A binder at this site had to cover a patch of aromatic and aliphatic side chains while also satisfying the charged residues and exposed loop backbone around it. The target was a pyridoxamine 5'-phosphate oxidase N-terminal domain-containing protein from Gammaproteobacteria. All structures and binding outcomes here were computed, and none has experimental support.

Target sequence: MIKITGEQDEYLRNHKWAALATGRKDGSPQLSQIAYAWNGNDFAISVKSYTAKWRNALRQPKVALLIHEDRRQLVIYGTVRCIDSDPARAELTRRVHEAFFDDLKIEINDEFVSLLERDKRTIFLITPYKVLDEGFKVVQE

Starting minibinder, 67 residues: RKIKKIFELIDAAEHFPGFDPAIILYLIRQLARRILREADKNGDGDIARIVREIVKEAEEKFEGADQ

The starting binder met the target with helix 1 (K5, L9, A12), the following loop (F16, F19, D20) and helix 2 (I23, I24, Y26, L27, Q30, R33, R34). Every substitution was made in the binder, and each step was built on and compared with the best design so far.

## Step 1: K5W, I23F

K5W with I23F was expected to lower affinity for the target. K5 had hydrogen-bonded to the backbone of target D102, and I23 had rested against target H97 and R121. The variant could not be placed reliably. Aromatic bulk may have crowded either site, but the two effects could not be separated.

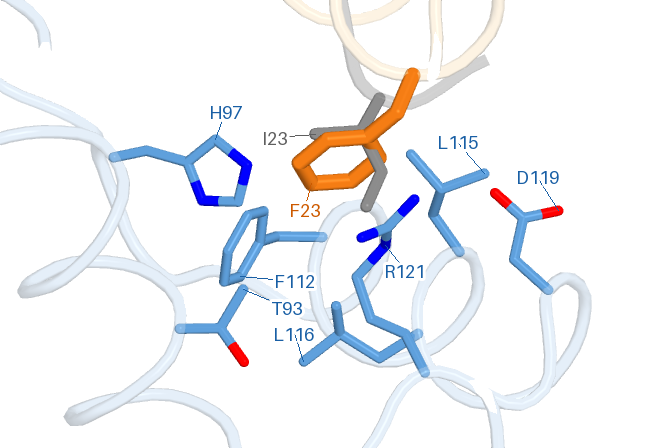
I23F near target H97, L115 and R121, with the old side chain gray, the new one orange and target residues blue, as in all close-ups. Here and below, any dashes link polar atoms that lie close in one sampled model; the text goes by what most predictions agree on, which may be fewer bonds.

## Step 2: K5F, D20H, L27M

Our model suggested that K5F, D20H and L27M together hindered recognition of the target. D20 had formed salt bridges with target K48 and R121, while L27 had nestled among target H97, F101, L104 and I106. No dependable complex emerged. Losing the carboxylate was one plausible cause.

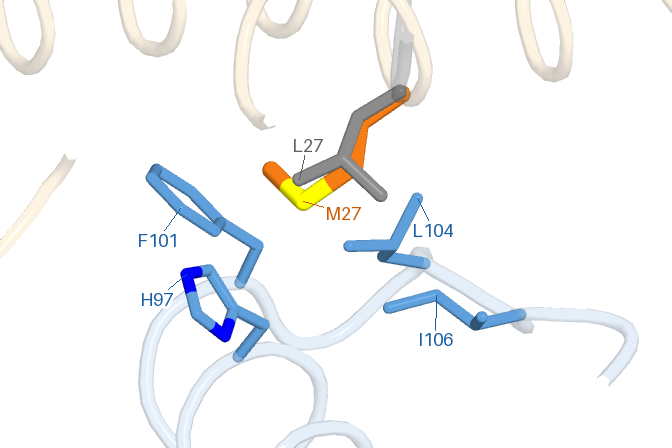
L27M among target H97, F101, L104 and I106.

## Step 3: F16R

Note on F16R: predicted binding stayed about the same. In the loop, F16 had lain against target W17 and Q33, and arginine lay against W17 and F100 instead. A phenyl ring appeared unnecessary here. The starting design remained the best design so far.

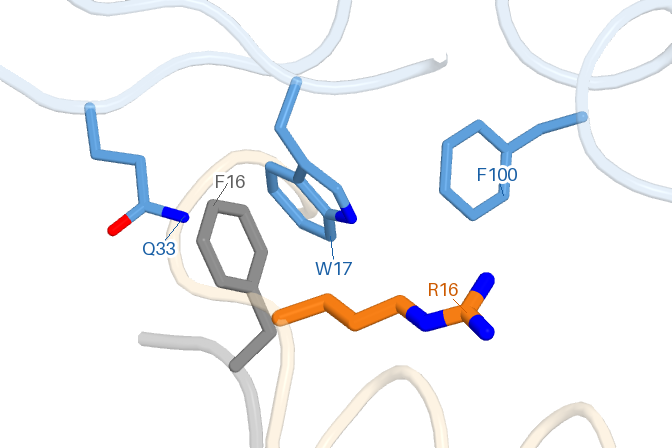
F16R beside target W17, Q33 and F100.

## Step 4: F16E, I23E

F16E with I23E was expected to reduce affinity. F16 had touched target W17 and Q33, and I23 target H97 and R121, but the glutamates' positions were uncertain. Since position 16 had already accepted a charged residue, partly burying a carboxylate at 23 seemed the likelier problem.

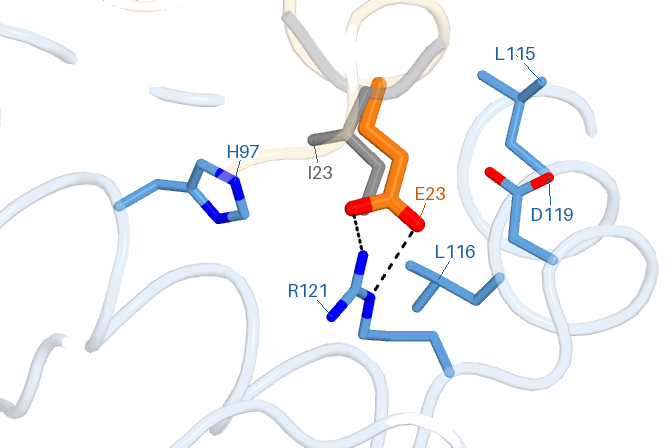
I23E near target H97, L115, D119 and R121.

## Step 5: K2R, G18E, Y26A

Our model suggested that K2R, G18E and Y26A together greatly enhanced recognition, and all were carried forward. Position 2 had no lasting contact before or after. G18 had only grazed target R121, whereas E18 lay against target W17 and hydrogen-bonded to target Q33 and, through its own backbone, to R121.

Y26 had hydrogen-bonded to target N109 and the E107 backbone while covering target E111, F112 and L115. Alanine only brushed E111 and L115. Elsewhere, binder L27 gained target F112, F19 left target W17, and I23 left target H97 and R121. The gain may have come from the new loop contacts, from helix 2 settling differently without the tyrosine, or from both.

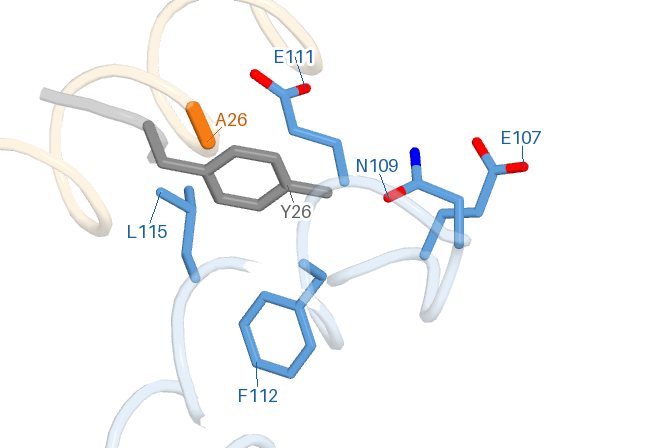
Y26A facing target E107, N109, E111, F112 and L115.

## Step 6: I23V

Note on I23V: predicted binding fell sharply. In the best design so far, I23 leaned on target L115, and with valine no reliable arrangement was found. Valine is just one carbon smaller, which suggested that this position needed the full reach of isoleucine.

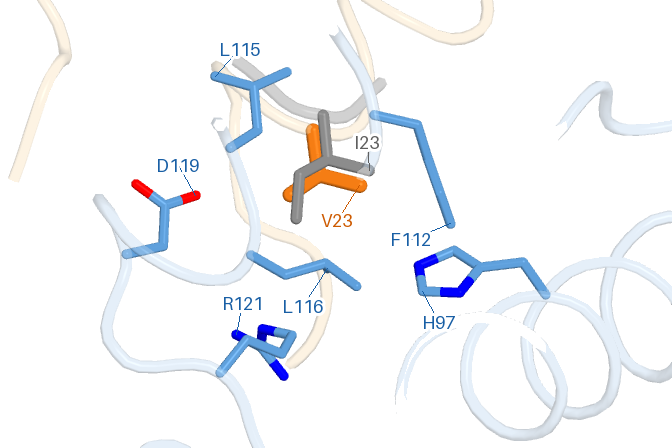
I23V near target H97, F112 and L115.

## Step 7: E18A, F19L, D20L

E18A, F19L and D20L together were expected to lower affinity greatly. They removed the glutamate that bonded to target Q33, the ring that sat among target H97, F100 and F101, and the charge paired with target K48 and R121. The variant had no credible placement, probably because the loop lost aromatic and polar anchors at once.

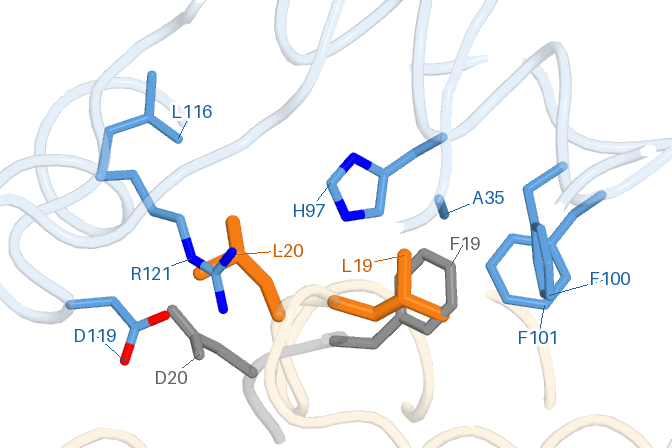
F19L and D20L near target H97, F100, F101 and R121.

## Step 8: L9V, I23N, R34V

Our model suggested that L9V, I23N and R34V strongly hindered recognition. L9 had touched target F101 and L104, I23 had met target L115, and R34 had hydrogen-bonded to the backbone of target K105. The new contacts were unresolved. A polar amide at the sensitive position 23 could have been enough, though either valine may have contributed.

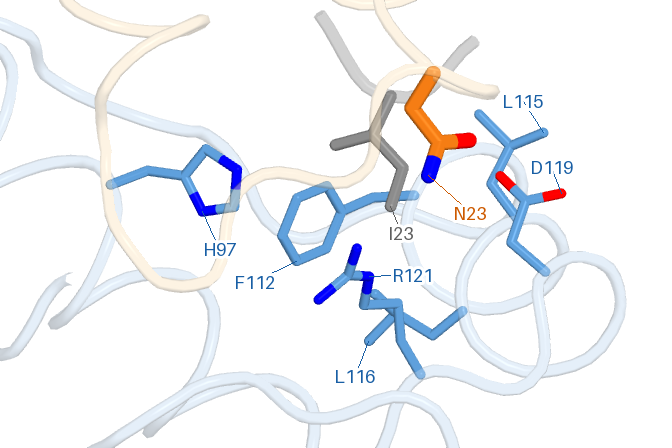
I23N near target F112 and L115, with the variant laid onto the earlier design's pose.

## Step 9: F19H, A26V

Note on F19H with A26V: predicted binding dropped steeply. Histidine kept no stable contact where F19 had engaged target H97, F100 and F101. V26 reached target E111, F112 and L115, but binder L27 lost F112. Added contacts from binder E18, D20 and I23 to target Q33, K48 and H97, respectively, did not compensate. The more polar ring probably suited the aromatic pocket poorly, and valine may also have shifted helix 2.

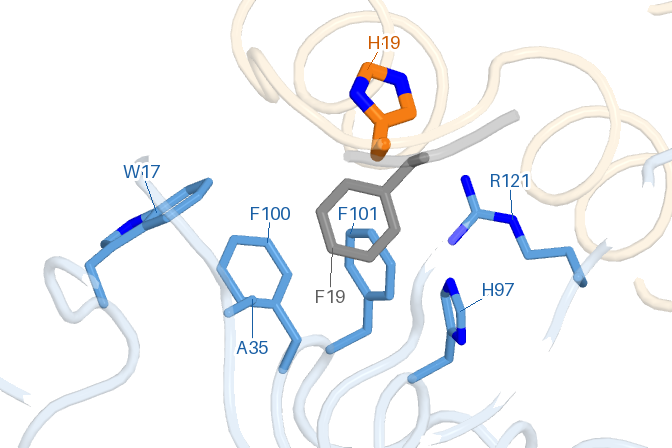
F19H among target A35, H97, F100 and F101.

## Step 10: L9F, P17K, R29W

L9F, P17K and R29W together were expected to weaken affinity severely. L9 had fitted against target F101 and L104, while P17 and R29 had only skimmed target R121 and E111, respectively. Without a trustworthy complex, crowding at position 9 and a floppier loop without proline remained only possible explanations.

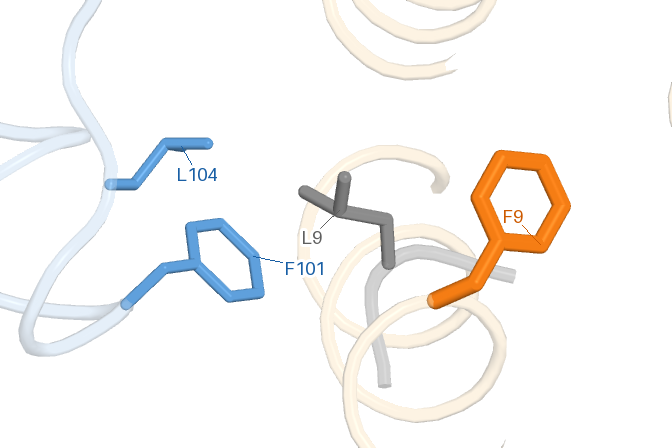
L9F beside target F101 and L104, with the variant laid onto the earlier design's pose.

## Step 11: D66A

Our model suggested that D66A enhanced recognition, and it was kept. In helix 3, D66 had made no persistent contact, and alanine came lightly against target R118. So small a contact did not readily explain the gain, especially as an acid might be thought to suit a nearby arginine.

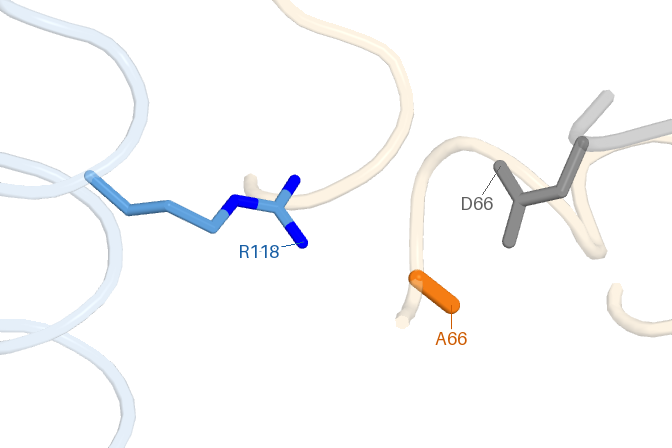
D66A near target R118, with the old binder laid onto the new pose.

## Step 12: F19Y, R33K

Note on F19Y with R33K: predicted binding went far down. F19 had occupied the pocket of target H97, F100 and F101, whereas R33 had scarcely reached target N109. The variant could not be positioned with confidence. An added hydroxyl with no room or partner in that pocket was the likelier cause, although it was not tested alone.

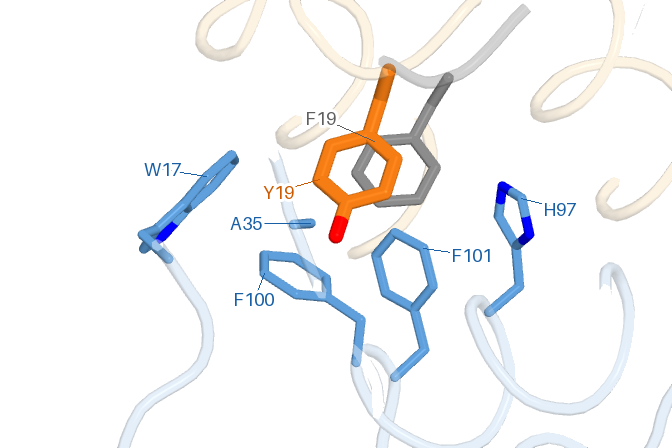
F19Y among target A35, H97, F100 and F101.

## Step 13: F19M, I24P

F19M with I24P was expected to cut affinity sharply. Both original residues had pressed on target F101, and F19 also on target H97 and F100. No convincing complex resulted. Methionine lacks a flat aromatic face, and proline can distort a helix, so either could have disrupted this cluster.

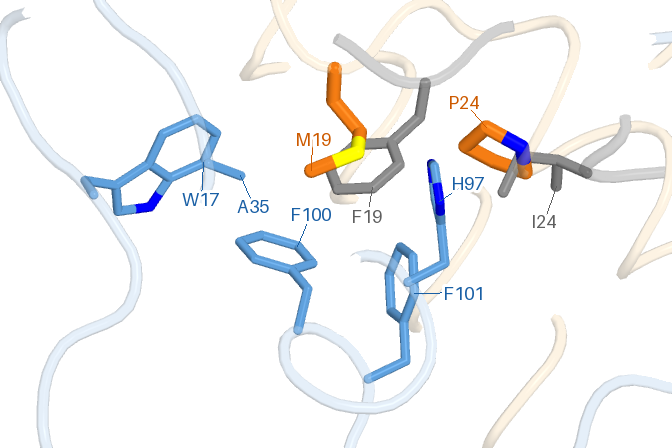
F19M and I24P near target H97, F100 and F101.

## Step 14: F16R, D20Y, A22L

Our model suggested that F16R, D20Y and A22L severely hindered recognition. F16 had touched target W17 and F100, D20 had bridged target K48 and R121, and A22 had sat just within reach of target L115, R118 and D119. The variant's placement was unreliable. F16R had been tolerated in the starting design, so suspicion fell on the lost salt bridges or the added bulk at 20 and 22.

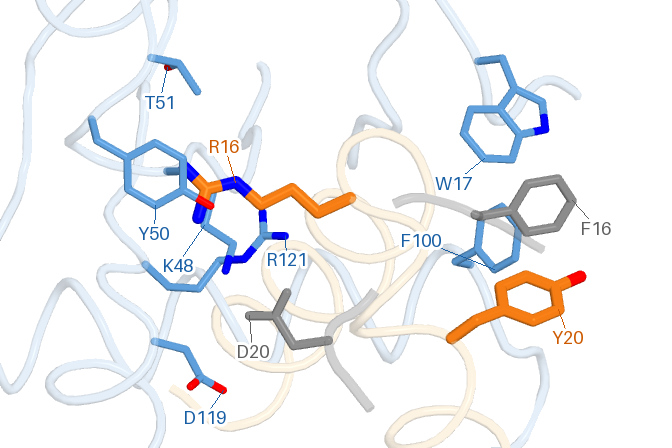
D20Y and F16R near target W17, K48 and R121, with the variant laid onto the earlier design's pose.

## Step 15: R1M, K5V

Note on R1M with K5V: predicted binding went up, and both joined the best design so far. Position 1 had no steady contact in either form. V5 traded lysine's hydrogen bond to the target D102 backbone for packing against target D103. Binder E8 gained target F101, while F16 lost target F100. The compact valine may have seated helix 1 better, though its effect was not isolated.

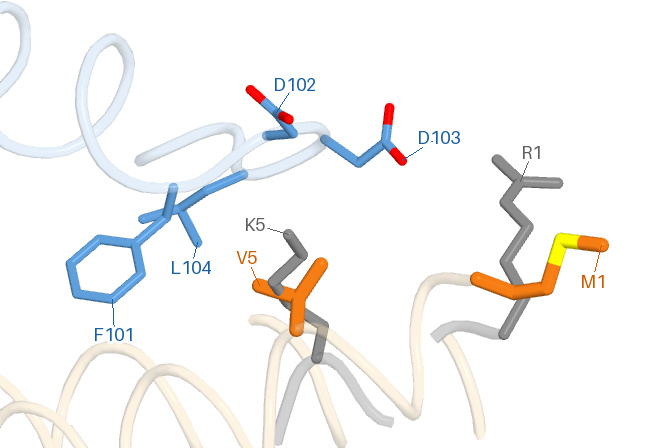
K5V and R1M with target F101, D102, D103 and L104.

## Step 16: L9M

L9M was expected to leave affinity essentially intact, and it was not adopted. Methionine covered target F101 and L104 as leucine had. Binder L31 picked up target L104 while E8 lost target F101, consistent with an even exchange between similarly sized nonpolar residues.

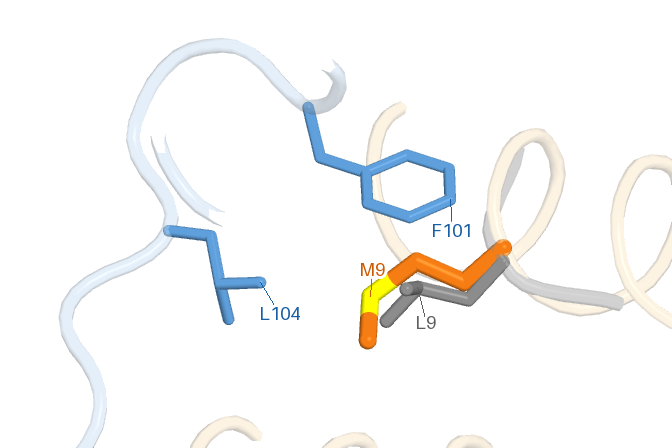
L9M against target F101 and L104.

## Step 17: F19A, L27K

Our model suggested that F19A with L27K greatly impaired recognition. F19 had filled the space by target A35, H97, F100 and F101, and L27 had lain against target H97, I106 and F112. No well-defined complex remained. Alanine presumably left a cavity, while lysine brought charge into a largely nonpolar patch.

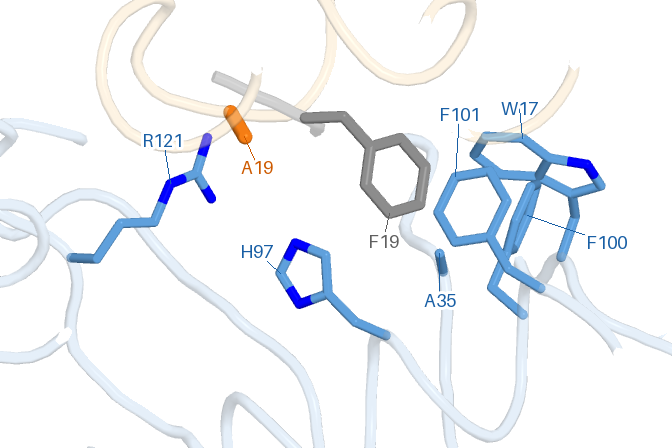
F19A among target A35, H97, F100 and F101, with the variant laid onto the earlier design's pose.

## Step 18: F16D, K41E

Note on F16D with K41E: predicted binding barely moved, and neither was kept. Aspartate retained the contact with target W17, binder E18 gained target I34, and position 41 in helix 2 stayed off the interface. Position 16 again seemed tolerant, this time of a negative charge.

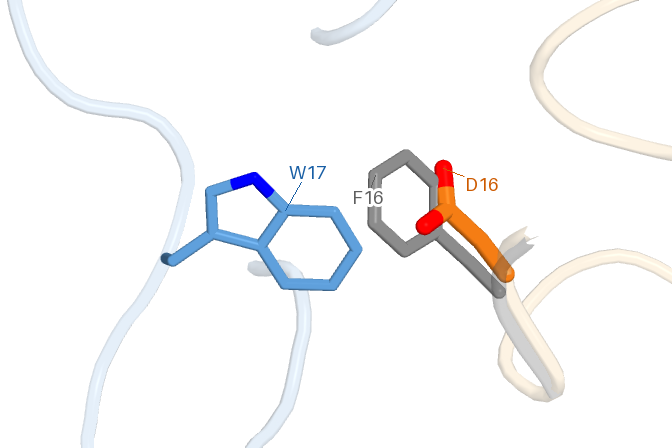
F16D beside target W17.

## The resulting design

The best design overall came from step 15 and carried R1M, K2R, K5V, G18E, Y26A and D66A. It was predicted to bind far better than the start. Its confidently modelled interface also included backbone hydrogen bonds from binder P17 and E18 to target R121, and from binder A65 and A66 to target R118.

Final sequence: MRIKVIFELIDAAEHFPEFDPAIILALIRQLARRILREADKNGDGDIARIVREIVKEAEEKFEGAAQ

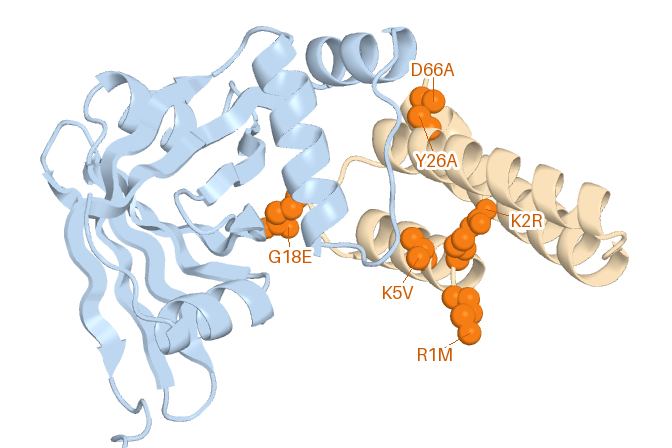
The final complex, with the target pale blue, the binder pale orange and side chains that differ from the start as orange spheres.

## What this target wants from a binder

The predictions favored a nonpolar core built around binder F19, set among target A35, H97, F100 and F101. Every variant that replaced it fared far worse, though each carried other substitutions too. Around it, they favored isoleucine at 23 against target F112 and L115, leucine at 27 against target H97, I106 and F112, and A12, I24 and leucine or methionine at 9 over target F101.

At the rim, the favored designs kept D20 paired with target K48 and R121, and Q30 and R34 bonded to the target's loop backbone. Alanine at 66 helped on its own, while glutamate at 18, alanine at 26 and valine at 5 arrived in favorable combinations. Binder position 16 accepted either charge.

The predictions disfavored even a slight trimming of I23, along with combinations that made it aromatic or polar, removed the acid at 20, or put an aromatic at 5 or 9, proline at 24 or lysine at 27.